# A nanobody against a bacterial XRE family transcriptional regulator

Target sequence: MSRELQNSPDILARAFGDVLRSVRKERGLSQEELGDESGYHRTYVSLLERGLKSPSLQTIFQLAHALNTPPSKLLADVEGVMREMTP

Starting nanobody (the binder), numbered sequentially: QVQLQESGGGLVQPGGSLRLSCAASGSTDRILGAGWYRQTPGNQRELVATILGSGFTYYADSLKGRFTISRENAENTVYLQMNSLKPEDTAIYYCKYLFRRSPGSYESYWGQGTQVTVSS

Predicted complex (target, then binder):
């Protein structure tokens, strides 16, 4: 119960942003290229990577497909960051 | 494969400062985060501070304002600046890195630990 209150949306958005940036760089894509492949503006990709926006489920799936990566694997890494790197 | 080099521990008087460092082999693209934990005998390791690849930092509430975590991307090195040290800060300090090997596959690596002793 109290552990769930420690997973605020800001922490989740920051974890997602870190994972997104890591996978994007591994794929050799610029933010603009990822935006073009996923259907989003580079500015939105930048906001996501900085943890300033929370993605919708649809956004997660579109980004994952553009990264040639199953959405489930992205989310597993997000859970890893939450578990291992946040209080 | 992954090697961690910790340094900076030692003996210091109350009110003093120490800077811990921990260098890791690997690419900054794969580092999801790094941090410092500490442990006293008979207790579990507790989080001191973490820093994500993006630069976001988290601190244990009891340590706010005295300790600063930072990272040097070019060398894959994380630092913990510890100021205004108190006897209760005496512990073994461990660095920890979280690496992503591929999407969905991550690993944690721990340093060997470095003793920090704060005594008058």

All structures and effects on binding described here are computational predictions, not measurements.

## The CDR2 surface and its neighbors

Problem: Binder Y58 packs against target I11, T86 and P87. In CDR3, Y106 contacts target G80 and R83, and S108 hydrogen-bonds to target E84. What happens with Y58->R, Y106->P and S108->D together?

Solution: The mutant is predicted to be very harmful, with no reliable pose. Lost aromatic packing or an acid beside target E84 could be responsible.

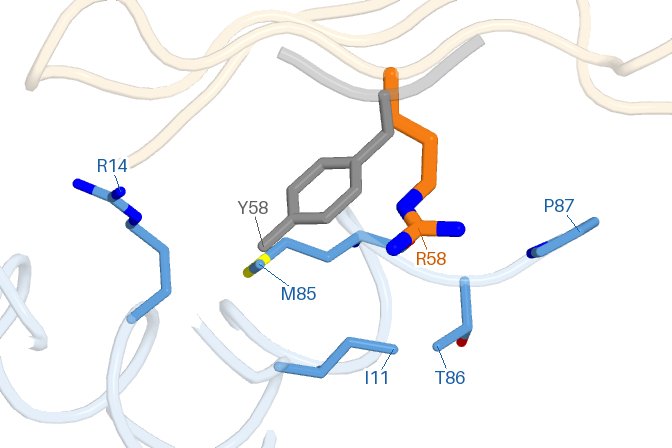
Y58->R near target I11, T86 and P87, with the old side chain gray, the new one orange and target residues blue. Here and below, any dashes link polar atoms that lie close in one sampled model; the description keeps to bonds found in a majority of the models.

Problem: Binder L52 lies against target R14, D18, V81 and M85, while S102 grazes target E26 and D77. How does Y58->R fare alongside L52->Y and S102->Y?

Solution: The trio is predicted to destabilize the complex greatly. Y52 trades target R14 for I11, Y102 grazes target D77, and R58 only brushes target E4 and I11. Losing the Y58 packing is a plausible, unisolated cause.

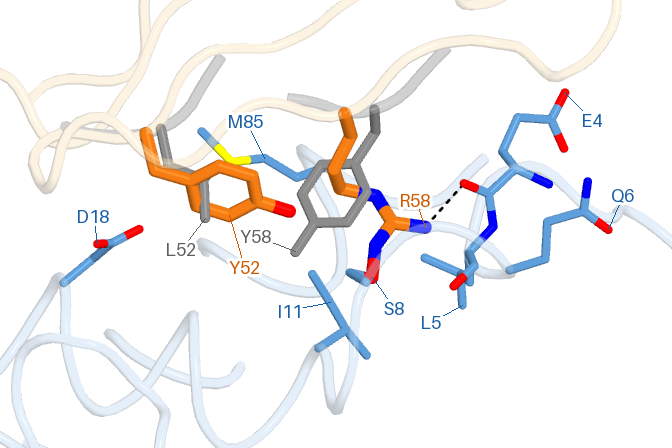
Y58->R and L52->Y near target I11, D18 and M85.

Problem: Binder D29 packs on target K25 and makes a backbone hydrogen bond to target S22. L98 rests on target V81, E84 and M85. What do D29->N, Y58->H and L98->Y do together?

Solution: They are predicted to be very harmful, leaving the pose uncertain. Each mutant so far replaces Y58, which suggests its ring matters without proving it. The start remains the working design.

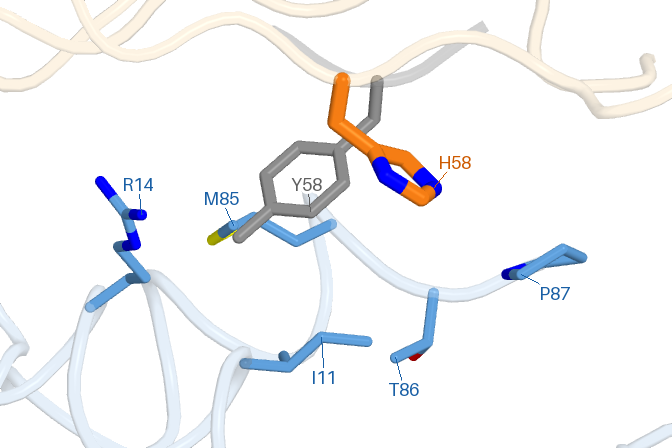
Y58->H near target I11, T86 and P87.

## CDR1 and CDR3

Problem: What if D29->S alone alters the binder's contact with target S22 and K25?

Solution: This is predicted to stabilize the complex, and it enters the working design. S29 has no steady target contact and binder P103 loses target V23, so contacts do not explain the gain. Removing an acid near target E26 may ease repulsion.

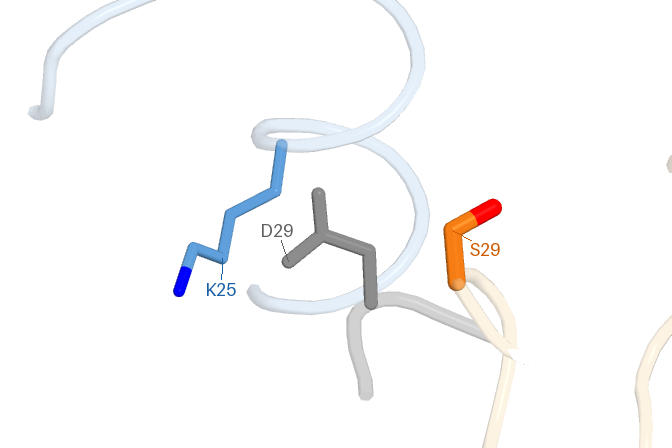
D29->S near target K25.

Problem: The backbone of binder G104 hydrogen-bonds to target K73 and D77. What follows from G104->R?

Solution: The mutation is predicted to be harmless but no improvement, and is not kept. R104 only skims target K73, and binder P103 loses target T69. Compensation probably comes from binder R101 bonding to target K73 through its backbone and Y106 reaching target A76.

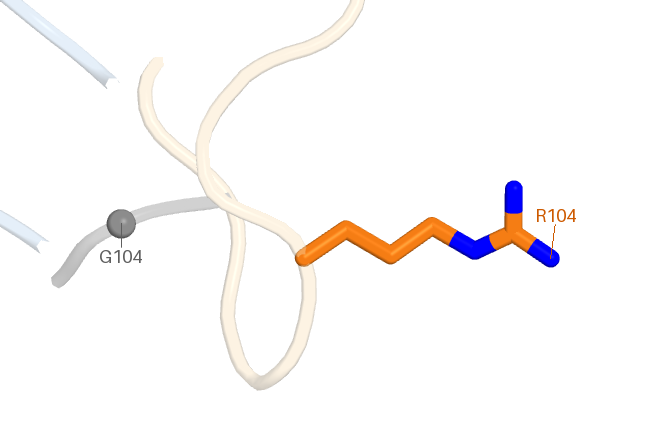
G104->R, with the old binder laid onto the new pose.

Problem: Binder L98 covers target V81, E84 and M85. How does L98->F compare?

Solution: Stability is predicted to stay about level, so leucine remains. F98 keeps only target E84, while binder L47 gains target M85 and the hydrogen bonds from Y37 and T50 rearrange. The neighbors seem to accommodate the ring.

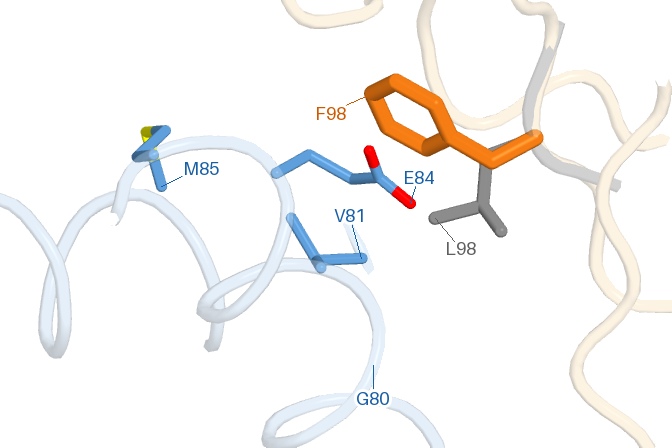
L98->F near target V81, E84 and M85.

Problem: Binder R30 forms a salt bridge with target E26, L52 packs around target V81 and M85, and S102 skims target D77. What about R30->K, L52->Y and S102->K?

Solution: Together they are predicted to be severely harmful, and no dependable pose emerges. Both mutants containing Y52 fare badly, hinting at crowding, though each carries other mutations.

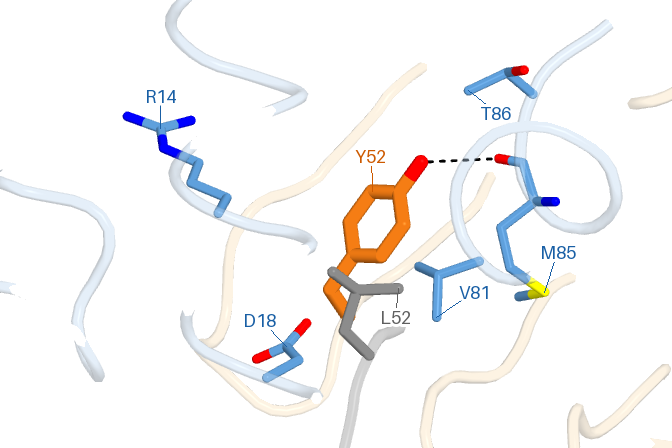
L52->Y near target R14, D18, V81 and M85.

## Around target V81 and M85

Problem: Binder G33, in CDR1, makes only glancing contact with target M85. What does G33->N do?

Solution: This single mutation is predicted to destabilize the complex sharply, and the pose becomes unreliable. Glycine probably leaves room for target M85, or permits a backbone shape that asparagine disfavors.

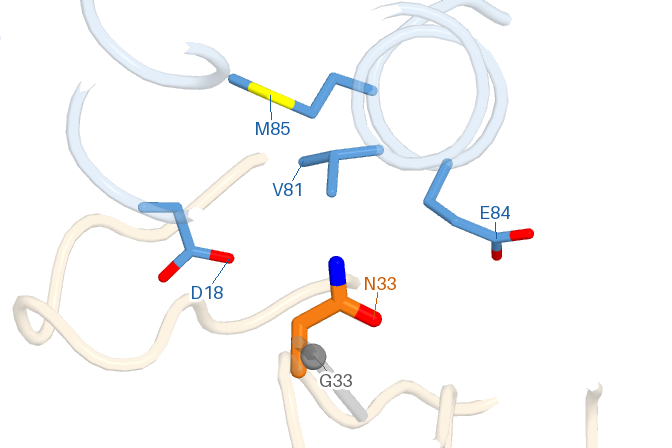
G33->N near target V81, E84 and M85.

Problem: Binder T50, in CDR2, packs against target M85 and hydrogen-bonds to its backbone. What is the effect of T50->N?

Solution: It is predicted to be harmful. N50 retains both interactions, so the contacts offer no explanation. Threonine's compact shape and methyl group may suit methionine better than a polar amide does.

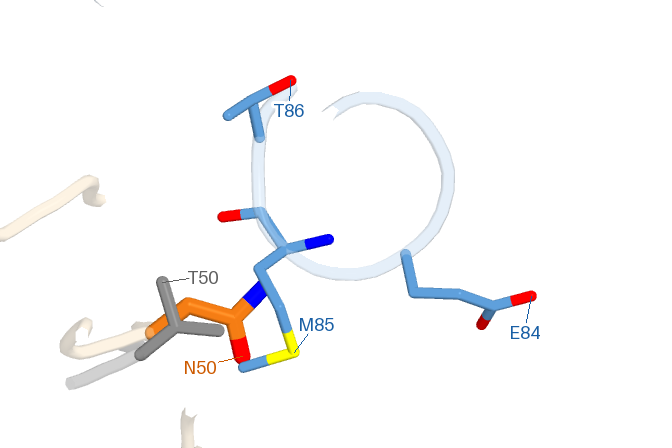
T50->N near target E84, M85 and T86.

Problem: Binder L32, in CDR1, sits on the hydrophobic target residues V19 and V81. What happens with L32->V?

Solution: The swap is predicted to be very harmful. V32 only grazes target D18 and V81, and despite new contacts elsewhere, binder L98 loses target V81 and R100 loses target V23. Valine is probably too short to fill this patch.

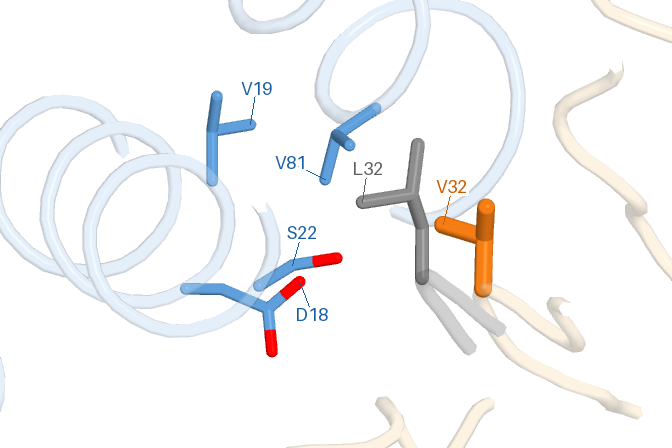
L32->V near target V19, S22 and V81.

Problem: Back at binder T50, against target M85, how does T50->H fare?

Solution: Histidine is predicted to destabilize the complex badly, with no trustworthy pose. It does worse than asparagine, consistent with a tight site that penalizes increasing bulk.

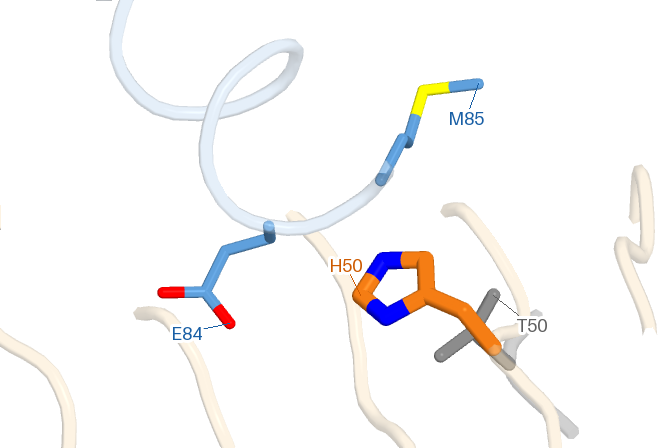
T50->H near target E84 and M85.

## Around target D18, E26 and K73

Problem: Binder R30 both packs against target E26 and pairs with its charge. What comes of R30->Y?

Solution: The mutant is predicted to be harmless, without a gain, so arginine stays. Y30 keeps the packing without the salt bridge, and binder P103 regains target V23. Positive charge appears dispensable here.

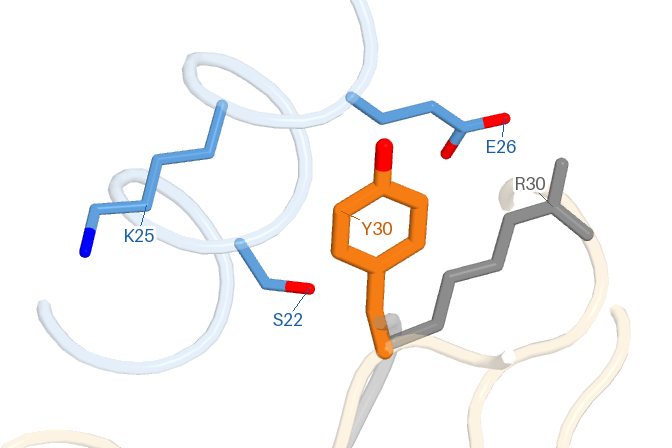
R30->Y near target S22, K25 and E26.

Problem: Binder S54 lies against target D18 and hydrogen-bonds to it through the backbone. What does S54->R bring?

Solution: Arginine is predicted to be harmful. It keeps those contacts and bonds to the backbone of target E49, but presses against target R21, while binder L32 loses target V19. Repulsion between the arginines likely outweighs the added bond.

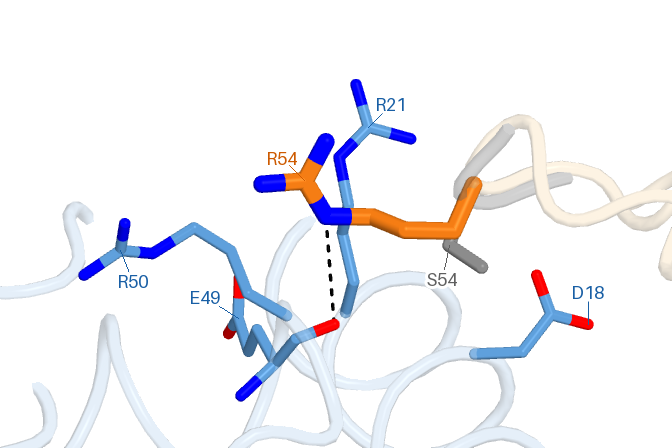
S54->R near target D18, R21 and E49.

Problem: Binder P103, in CDR3, rests on target T69. How does the complex respond to P103->Y?

Solution: The mutation is predicted to be helpful and joins the working design. Y103 merely brushes target K73, but the loop's contacts shift: binder R101 gains a backbone bond to target K73, G104 keeps a bond there while losing target D77, and Y106 reaches target E84. Removing proline's constraint may let the loop settle better.

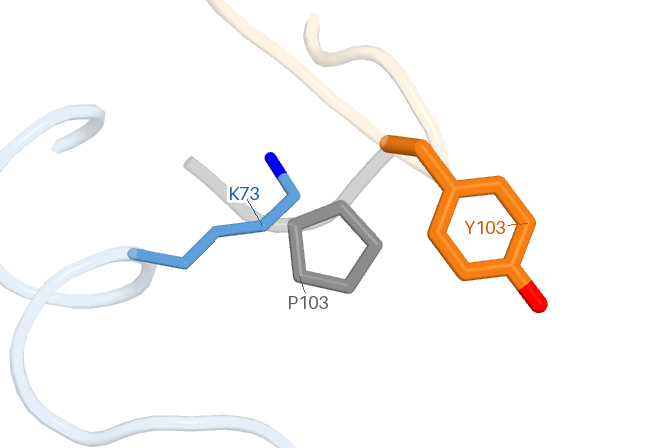
P103->Y near target K73, with the old binder laid onto the new pose.

Problem: Binder R30 still forms its salt bridge with target E26. What about R30->V?

Solution: Valine is predicted to destabilize the complex. It hardly reaches target E26, and binder L32 moves from target V19 and V81 to D77. Since tyrosine is tolerated, reach probably matters more than charge.

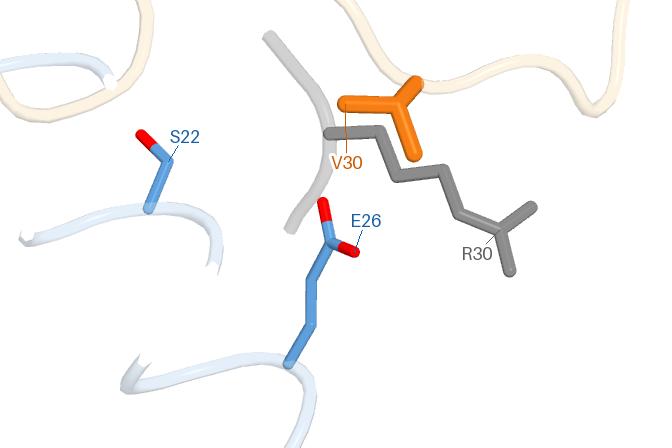
R30->V near target S22 and E26.

## Across the binding loops

Problem: Binder L32 covers target V19 and V81, F56 lies against target R14 and R50, and Y59 grazes target P87. What follows from L32->F, F56->I and Y59->N?

Solution: The combination is predicted to be very harmful and yields no convincing pose. F32 may overfill its patch, or I56 may lack the flat face that suits arginines. The causes cannot be separated.

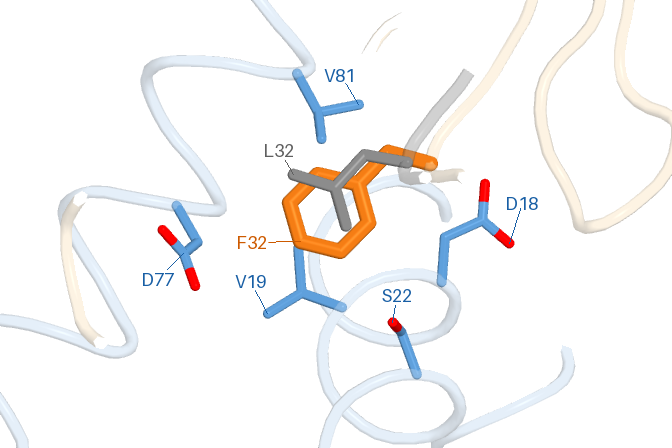
L32->F near target V19, S22 and V81.

Problem: Binder F99 has no steady target contact, R101 bonds through its backbone to target K73, and Y106 packs on target A76, G80 and E84. What do F99->I, R101->Q and Y106->P do?

Solution: The set is predicted to stabilize the complex, and all three are kept. I99 makes no steady contact, Q101 preserves the backbone bond, and P106 sits on target D77 and G80. Binder S54 and K96 lose some packing, so contacts leave the gain unexplained. Proline may stiffen the loop, or glutamine reduce repulsion near target K73, but neither is isolated.

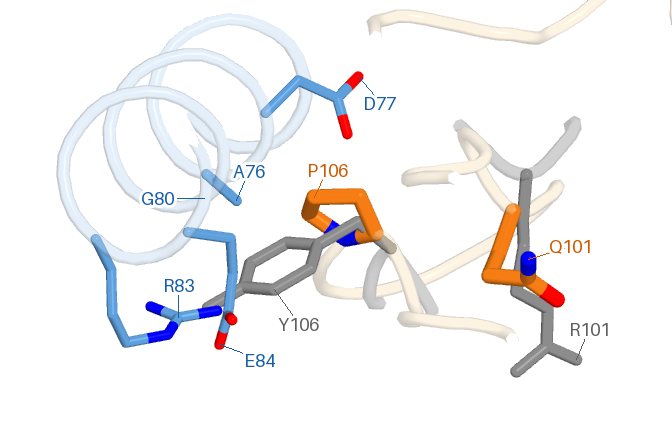
Y106->P and R101->Q near target D77, G80 and E84.

## What this target wants

The best design carries D29->S, F99->I, R101->Q, P103->Y and Y106->P. Its interface is confidently modelled, and it is predicted to be far more stable in complex than the start.

Final sequence: QVQLQESGGGLVQPGGSLRLSCAASGSTSRILGAGWYRQTPGNQRELVATILGSGFTYYADSLKGRFTISRENAENTVYLQMNSLKPEDTAIYYCKYLIRQSYGSPESYWGQGTQVTVSS

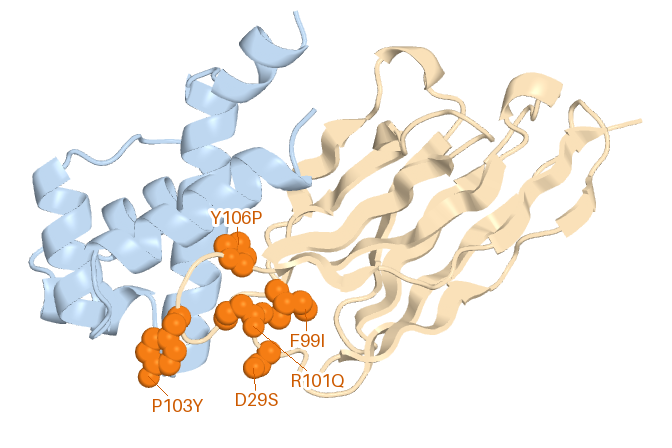
The final complex, with the target pale blue, the binder pale orange and side chains that differ from the start as orange spheres.

The predictions favor a closely fitted core on target V19, V81 and M85: leucine at binder position 32, glycine at 33, threonine at 50, and leucine or phenylalanine at 98. They also support keeping binder L52, F56 and Y58, although these change only in combinations.

The modelled polar anchors are binder Y37 and K96 on target E84, the G53 and S54 backbone on target D18, and R100 on target S22 and E26. Binder position 30 favors a long side chain that reaches target E26, and position 29 favors serine over aspartate. The other predicted gains come from CDR3, with tyrosine at 103 and the I99, Q101 and P106 combination.

The predictions argue against shortening binder residues 30 or 32, enlarging 33 or 50, and placing arginine at 54 beside target R21.